# Side-chain preferences of a nanobody against a Malassezia dehydratase

The target is 4a-hydroxytetrahydrobiopterin dehydratase from the yeast Malassezia. Its site combines helical segments bearing positively charged side chains with loops that offer a glutamate, nonpolar groups and exposed backbone.

Target sequence: MTTQWADQNCVPCSKKAIRELGLQRLTPDETQTKLQQLEPGWTLMPQPQIGSATTMLPNALQKVYKFRNFATASEFASAIGKEADAQGHHPAILLEWGSVGVWWWSHALEGLHDNDFIMASRTDRLAASAPGLKA

The binder is a nanobody (VHH) with this starting sequence: ELQLVESGGGLVQAGGSLTVSCAASGSTSSISRSGWSRQAPGKERELVAEINDLDITNYADTVKGRFTISRDNAKNTLYLQMNSLKPEDTAMYYCAAITDDEPLVIKYDYWGQGTQVTVSG

Backbone model:
């Protein structure tokens, strides 16, 4: 059976949900298996550092999309934001001229969860119809 | 005011085990994250283990599988259980804490004086 991540909906992964449901981060083996189910280009990278940080920076799913210009890259970033709000699960996004870097991780778990794979796949689906995307 | 005092360091042979402790006093209810860092002579300080208010733990690759961080909230005490010790683990071990919950400020602001761990071998 082939898992289609983009057809799934995120589940709550707040501090409250973690306590009540006993949610746990994915193991390294689970992560590698699920990473193989995503479209090419997703890698495990440390979550982006904002400001000075002296804590550990757990891995995130990371992918970079190339666009013709800043405007089309910005529209794609906005589309990801709307999808994130609808699903209740949010990324870090780096918007530069012609480039959108996207990081997914579960902040409250300080690691990866199925929600991150759901949103990674939904991000790829948004990119497939995004104006200005380069190959 | 939060104060952190480490104890339990000492000399141990390679392959041995040791537990270090960190007693917290003062504003302990505001702690959102605690950790252990170590510094060997001439080296930069290295964060080796941390634990948050949900008991989620993270470890440096150099100690993963050998070290365990834990806490006892009733005693306001943080622990680091160190097993399978190696000479490379020789360092001053520092307890640290964060009391700021702001998402953009993830910096250890409170530090203890350190406790020396020396692994012979």
């Amino acid at each position: 059976m082939t898992t289609q991540w983009a057809d799934q909906n995120c589940v709550p992964c707040s501090k409250k949900a973690i306590r009540e449901l006993g949610l746990q981060r994915l193991t390294p083996d689970e992560t590698q298996t699920k990473l193989q189910q995503l479209e090419p280009g997703w890698t495990l990278m440390p979550q982006p550092q904002i400001g000075s940080a002296t804590t550990m920076l757990p891995n995130a799913l990371q992918k970079v999309y190339k666009f013709r210009n800043f405007a089309t890259a910005s529209e794609f970033a906005s589309a990801i934001g709307k999808e994130a709000d609808a699903q209740g699960h949010h990324p870090a996004i780096l918007l530069e001229w012609g480039s959108v870097g996207v990081w997914w991780w579960s902040h409250a778990l300080e690691g990866l969860h199925d929600n991150d794979f759901i949103m990674a796949s939904r991000t790829d689906r948004l990119a497939a119809s995004a104006p200005g995307l380069k190959a | 005011e939060l104060q952190l005092v480490e104890s339990g360091g000492g000399l141990v042979q390679a392959g041995g085990s040791l537990t270090v402790s960190c007693a917290a006093s003062g504003s302990t209810s505001s702690i959102s994250r605690s950790g252990w860092s170590r510094q060997a002579p001439g080296k930069e300080r290295e964060l080796v283990a941390e634990i948050n208010d949900l008991d989620i733990t993270n470890y440096a690759d150099t100690v993963k599988g050998r070290f365990t961080i834990s806490r006892d909230n009733a005693k306001n005490t943080l622990y680091l259980q160190m097993n399978s010790l190696k000479p490379e683990d020789t360092a001053m071990y520092y307890c640290a804490a964060i009391t700021d919950d702001e998402p953009l400020v993830i910096k250890y602001d409170y530090w203890g004086q350190g406790t020396q761990v020396t692994v012979s071998g």

Residues are numbered sequentially along each chain, not by an antibody scheme. Of the nanobody's three complementarity-determining regions (CDRs), CDR1 initially meets target T55 and E110, CDR2 reaches from target K15 and R19 to R25, M56 and E110, and CDR3 lies against target I50, T54 and T55.

Each step mutates the best design so far, called the baseline. All structures and binding effects described here come from computation, not measurement.

## 1. R33K + L104G

In CDR1, R33 rests against target T55 and forms a salt bridge with target E110, while L104 in CDR3 contacts target I50. The R33K + L104G variant is predicted to bind better, and it becomes the baseline.

K33 keeps the salt bridge but leaves target T55, and G104 only grazes target I50. Both packing contacts therefore seem dispensable, although their loss does not explain the gain.

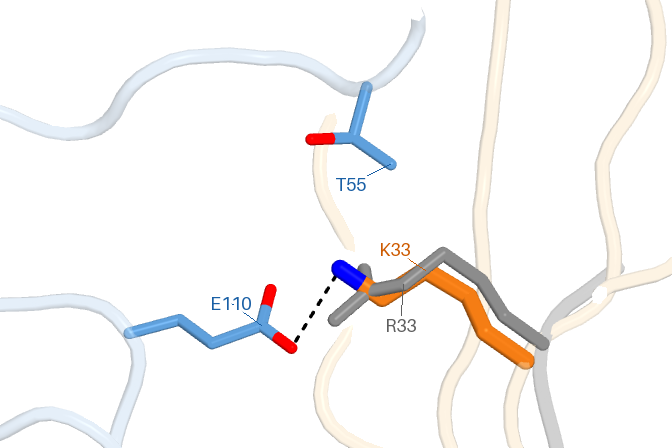
R33K beside target T55 and E110, with the old side chain in gray, the new one in orange and target residues in blue. In every panel, a dashed line is a polar contact in that particular model; some don't hold up in repeat predictions, and the text doesn't count them.

## 2. E50F + T57N + K107S

In CDR2, E50 lies against target M56 and hydrogen-bonds to its backbone, close to the like charge of target E110. The backbone of binder T57 bonds to target R25, and K107 in CDR3 touches target T54. With E50F + T57N + K107S in place, predicted binding falls sharply, and the baseline stands.

F50 meets target L57 and E110, N57 keeps its backbone bond, and S107 has no stable partner. The pose shifts, breaking hydrogen bonds from binder N58 to target E110 and from binder Y108 to target T54. Removing a charge repulsion may not repay this loss of polar contacts.

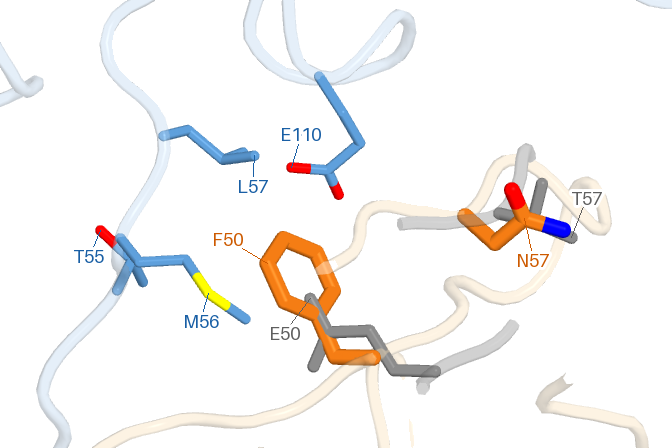
E50F and T57N with target T55, M56, L57 and E110.

## 3. L54V + T57I

L54 in CDR2 sits against the target helix at K15, I18 and R19, while binder T57 holds target R25 through its backbone. On the modelled evidence, L54V + T57I makes little difference to binding, and the pair is not kept.

V54 reaches the same helix residues, and I57 preserves the bond. Valine seems large enough for this patch, and a backbone interaction can survive a change of side chain.

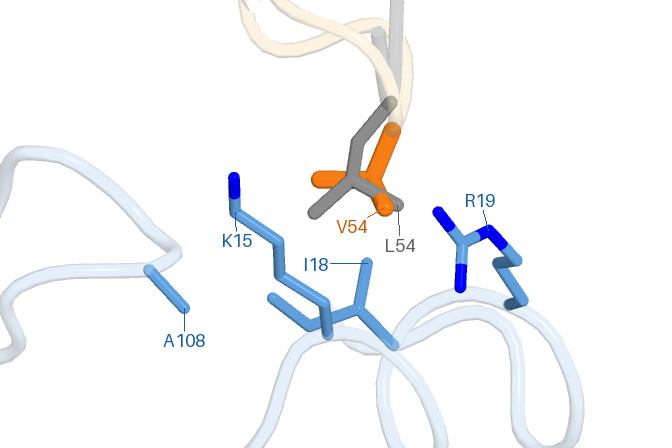
L54V among target K15, I18, R19 and A108.

## 4. L54W + K107Y

Aromatic residues replace binder L54, which covers target K15, I18 and R19, and binder K107, which touches target T54. The calculations indicate that L54W + K107Y strongly disfavors complex formation, so the baseline is unchanged.

No reliable pose emerges from which to read new contacts. Tryptophan may be too bulky for a place that accepts leucine and valine, but the tyrosine could also be responsible.

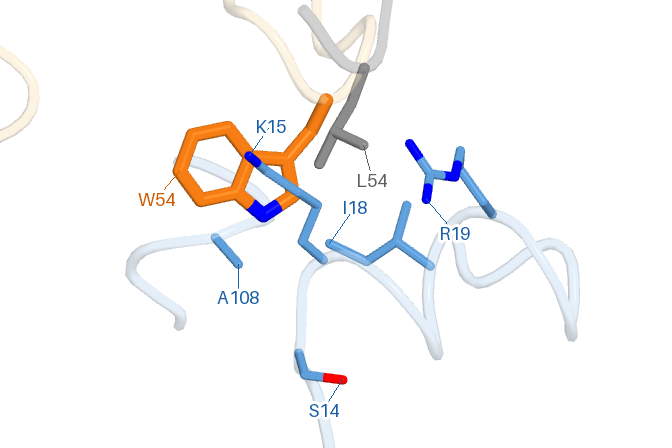
L54W with target S14, K15, I18, R19 and A108.

## 5. N52H + L54E + Y108N

In CDR2, N52 hydrogen-bonds to target E110 and L54 lies on the helix. In CDR3, Y108 covers target T54 and T55, with a backbone bond to the former. The N52H + L54E + Y108N variant is predicted to bind far worse and is discarded.

Again the binder cannot be placed with confidence. Plausibly, glutamate suits the nonpolar target I18 poorly despite the positive charges nearby, while the other mutations disturb a hydrogen bond and remove aromatic packing.

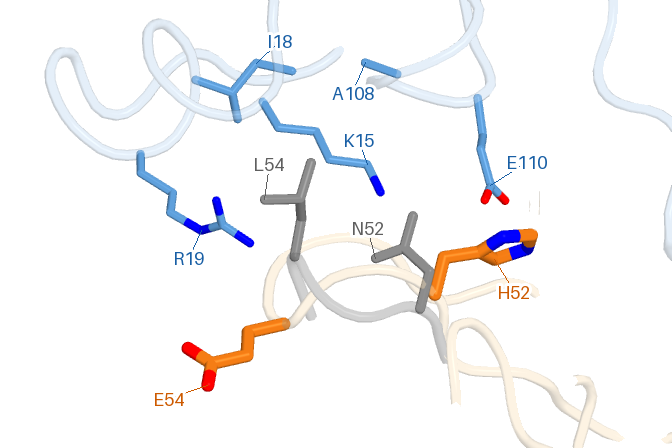
L54E and N52H, laid onto the earlier design's pose, with target K15, I18, R19, A108 and E110.

## 6. L54F + I56L + G104R

Binder L54 contacts the helix, nearby I56 meets target L109, and binder G104 skims target I50. With L54F + I56L + G104R in place, computed binding falls, and the baseline remains.

F54 retains the helix contacts and L56 adds target R25, but R104 finds no lasting partner and binder K107 leaves target T54. Since CDR3 also gains contacts elsewhere, the cause is unclear, though the result fits a preference for smaller residues at binder position 54.

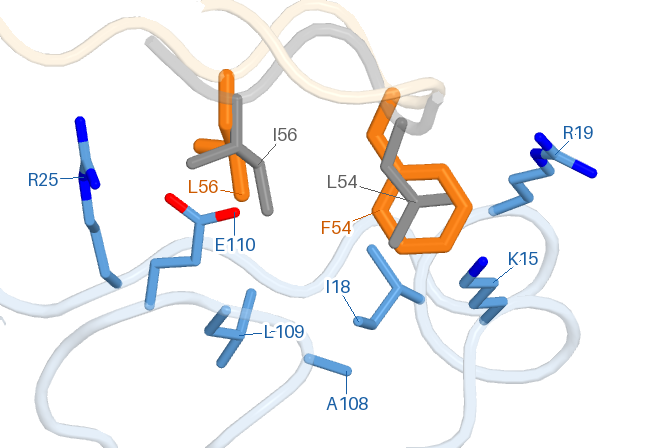
L54F and I56L with target K15, I18, R19, R25 and L109.

## 7. L54V + I98R + I106T

Binder L54 rests on the helix, whereas the two CDR3 residues are scarcely engaged: I98 brushes target T55, and I106 brushes target A53, T54 and T55. As modelled, L54V + I98R + I106T is a gain for binding, and all three mutations enter the baseline.

T106 nestles against target A53 and L57 and pairs backbone to backbone with target T54 and T55. V54 keeps the helix contacts, R98 stays peripheral, and binder N52 gains a bond to the backbone of target A108. Closer pairing with the target loop is a likely reason, as threonine suits an extended backbone, but its effect is not isolated.

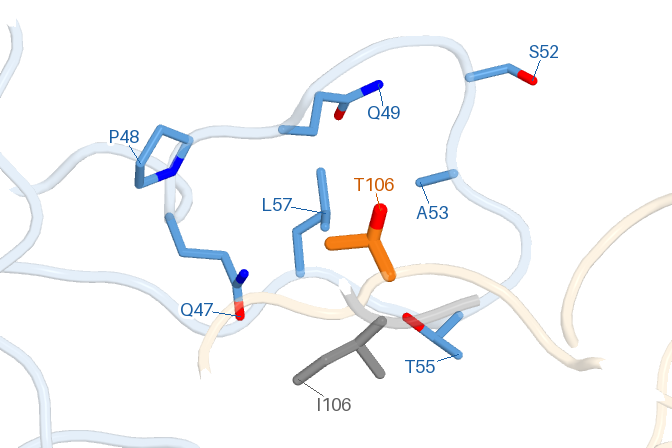
I106T, with the old binder laid onto the new pose, near target Q49, A53, T55 and L57.

## 8. D53F + D101Q + Y108T

In this baseline, D53 in CDR2 and D101 in CDR3 both form salt bridges with target K15, while binder Y108 lies over target T54 and T55. The calculations indicate that D53F + D101Q + Y108T greatly weakens association, and it is set aside.

F53 touches target K15 and A108 but offers no countercharge, and neither Q101 nor T108 keeps a steady contact. Binder T106 also loses its backbone bond to target T54. The variant probably suffers at both the helix and the loop.

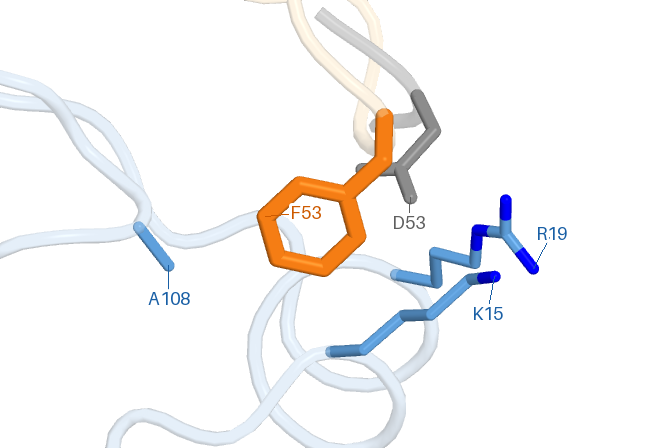
D53F beside target K15, R19 and A108.

## 9. V54L + T57P + N58R

Within CDR2, V54 touches the helix, the T57 backbone bonds to target R25, and N58 hydrogen-bonds to both target R25 and E110. The V54L + T57P + N58R variant is expected to bind much worse, leaving the baseline as it is.

L54 and P57 preserve their predecessors' contacts. R58 reaches target M56, P58 and the backbone of E110, but brings a positive charge close to target R25, and binder I56 loses its packing. Repulsion in place of a neutral bridge is a plausible cause, perhaps compounded by proline's rigidity.

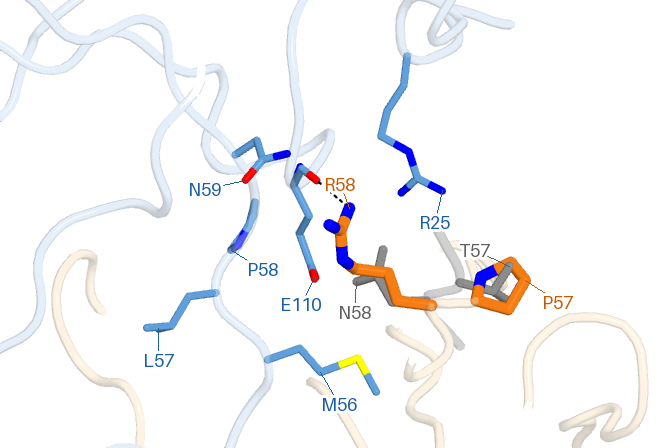
N58R and T57P with target R25, M56, P58 and E110.

## 10. Y59N + D101H

Y59 in CDR2 only grazes target M56, while binder D101 pairs with target K15. With Y59N + D101H in place, predicted binding drops, and neither mutation is retained.

N59 remains marginal and H101 has no consistent partner, while binder framework residues L47 and W111 lose contact with target T54. The missing salt bridge offers the simplest explanation, although an indirect effect of Y59N is possible.

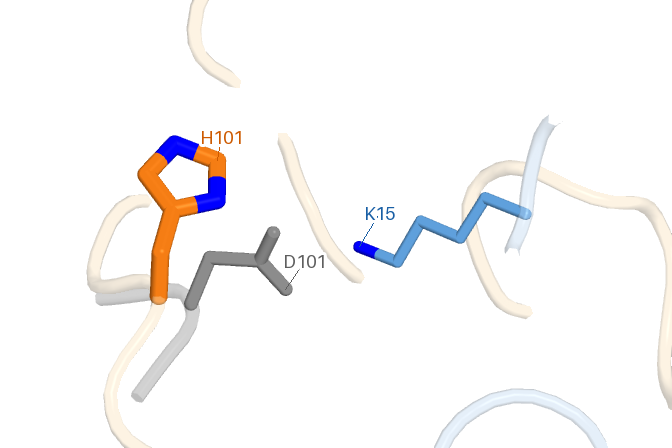
D101H near target K15.

## 11. S29D + G104L + T106I

S29 in CDR1 has no regular target contact, and binder G104 lightly touches target Q47 and H107. Binder T106 pairs with the backbone of target T54 and T55. Judged by the predictions, S29D + G104L + T106I is neutral for binding, so the baseline holds.

D29 stays unengaged, while L104 gains packing and a backbone bond with target I50. I106 adds contact with target Q49 but loses the bonding to target T55. These changes may roughly cancel.

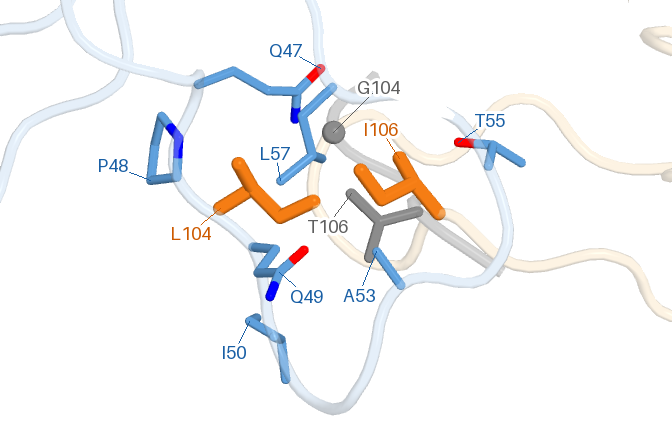
T106I and G104L with target P48, Q49, I50, A53, T55 and L57.

## 12. E50W + G104N + T106S

Binder E50 bonds to the backbone of target M56, and binder G104 is barely engaged. Binder T106 adds packing on target A53 and L57 to its backbone pairing. The calculations show E50W + G104N + T106S strongly disfavoring the complex, and it is dropped.

N104 gains a backbone bond to target I50, but S106 trades the threonine's contacts for a hydrogen bond to target Q49. W50 lies against target M56 and E110 without the glutamate's bond, and binder N52 loses its bonds to target A108 and E110. As in step 2, an aromatic residue at binder position 50 may disrupt the surrounding polar network.

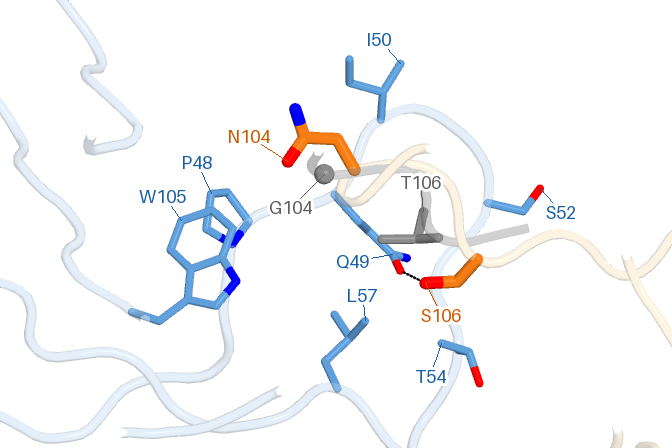
T106S and G104N with target P48, Q49, I50, T54 and L57.

## 13. T57I + E102R + V105N

Binder T57 makes its backbone bond to target R25. In CDR3, E102 has no stable target contact and V105 just reaches target T55. The T57I + E102R + V105N variant is predicted to bind better and becomes the baseline.

The new residues engage the target much as the old ones do, but the backbone of binder G104 now bonds to target Q47. Because T57I belongs to a neutral pair in step 3, an indirect effect on CDR3 shape is plausible. The mutated residues' own contacts do not explain the gain.

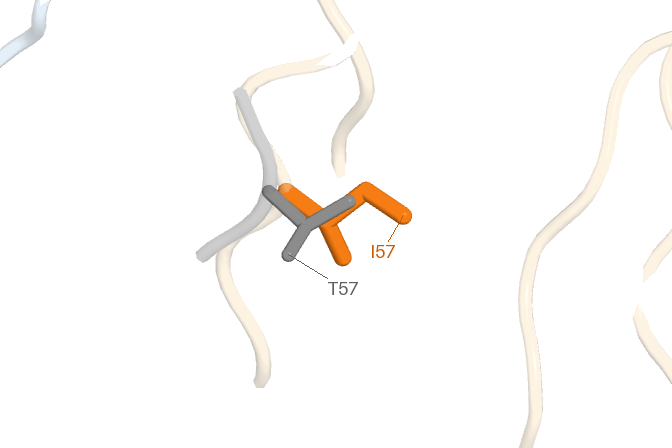
T57I, with no target residue close enough to be drawn.

## 14. K33R + D101Q + K107L

Binder K33 and D101 form salt bridges with target E110 and K15, respectively, and binder K107 now bonds to the backbone of target S52. With K33R + D101Q + K107L in place, modelled binding falls steeply, and the baseline is kept.

R33 preserves its salt bridge and adds bonds to target T55 and M56. However, Q101 merely brushes target K15, and L107 exchanges its hydrogen bond for contact with target A53. The polar losses in CDR3 may outweigh anything arginine adds.

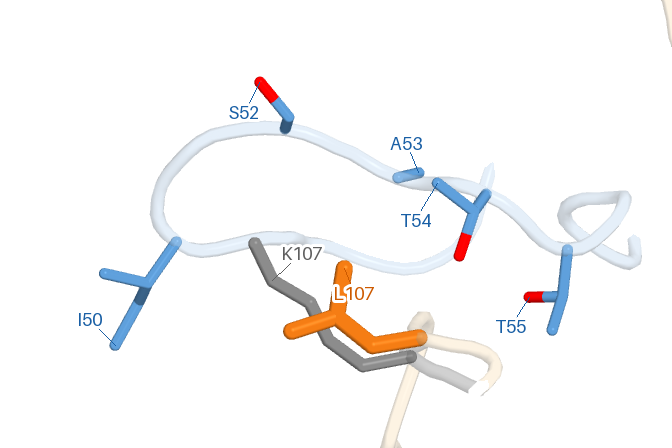
K107L with target I50, S52, A53, T54 and T55.

## 15. D53E + N58V + T106H

Binder D53 pairs with target K15, binder N58 bridges target R25 and E110, and binder T106 runs along target T54 and T55. By the computed comparison, D53E + N58V + T106H is a large loss for binding and is not adopted.

E53 and H106 keep the earlier contacts, and H106 also reaches target P48 and Q49. V58 touches target M56, P58 and E110, but its side chain cannot hydrogen-bond. The lost bridge is the most visible explanation, though the other two, larger side chains may introduce strain.

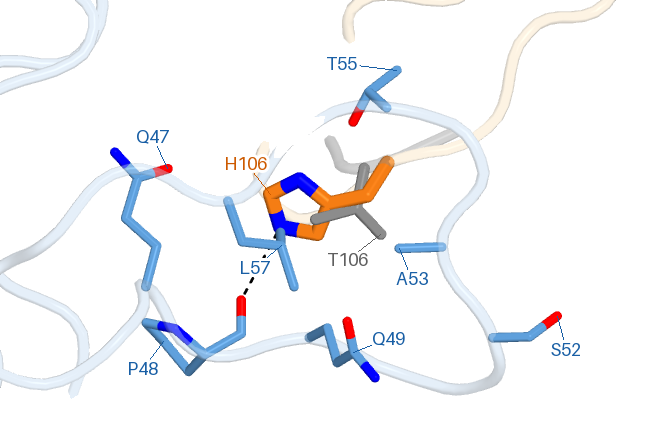
T106H with target P48, Q49, A53, T55 and L57.

## 16. N58L + D101Y

Binder N58 hydrogen-bonds to target R25 and E110, and binder D101 offsets the charge of target K15. The calculations indicate that N58L + D101Y disfavors complex formation, so the baseline stays.

L58 makes only packing contacts, with target M56, P58 and E110, while Y101 gives up the salt bridge and hardly reaches target H107. Added nonpolar surface apparently fails to replace matched polar partners.

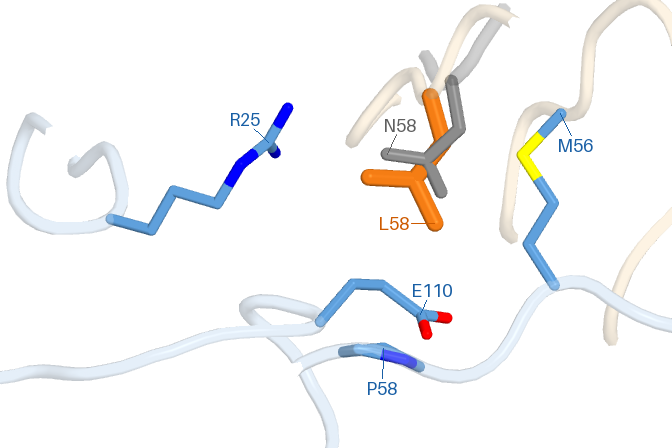
N58L among target R25, M56, P58 and E110.

## The resulting design and the target's preferences

The best design is that of step 13, which carries R33K + L54V + T57I + I98R + E102R + L104G + V105N + I106T. It is predicted to bind far better than the starting nanobody, and its interface is modelled with confidence.

Final sequence: ELQLVESGGGLVQAGGSLTVSCAASGSTSSISKSGWSRQAPGKERELVAEINDVDIINYADTVKGRFTISRDNAKNTLYLQMNSLKPEDTAMYYCAARTDDRPGNTKYDYWGQGTQVTVSG

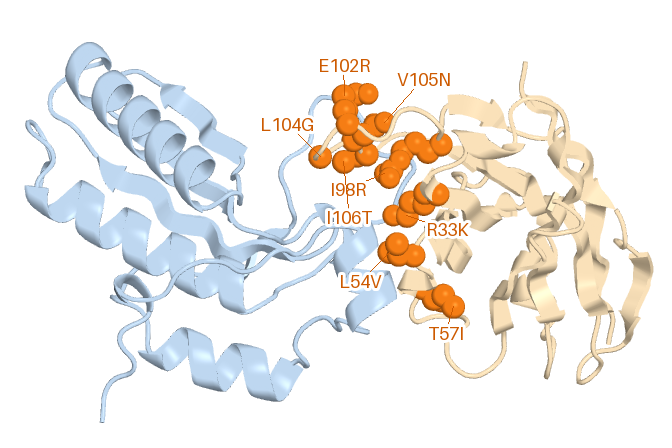
The final complex, with the target in pale blue, the binder in pale orange and side chains that differ from the start as orange spheres.

Because every step combines mutations, preferences at single positions remain inferences. The predictions favor a polar network around target E110, supplied by binder K33, N52 and N58, with N58 also holding target R25. They favor acidic side chains at binder positions 53 and 101 opposite target K15, and a modest aliphatic residue, valine or leucine, at binder position 54 against the helix. Binder I56 adds nonpolar contact with target L109.

Along the target loop from S52 to L57, the favored design combines backbone recognition with close packing. Binder E50 and K107 bond to the target's backbone, T106 pairs with it, and L47, Y108 and W111 provide nonpolar surface. Binder position 57 accepts threonine or isoleucine, and leucine at 104 is tolerated together with isoleucine at 106.

The predictions argue against aromatic residues at binder positions 50 and 54, a positive or aliphatic residue at 58, removal of the charge at 101, and a small replacement for Y108. Overall, they favor preserving hydrogen bonds and charge pairs over adding bulk.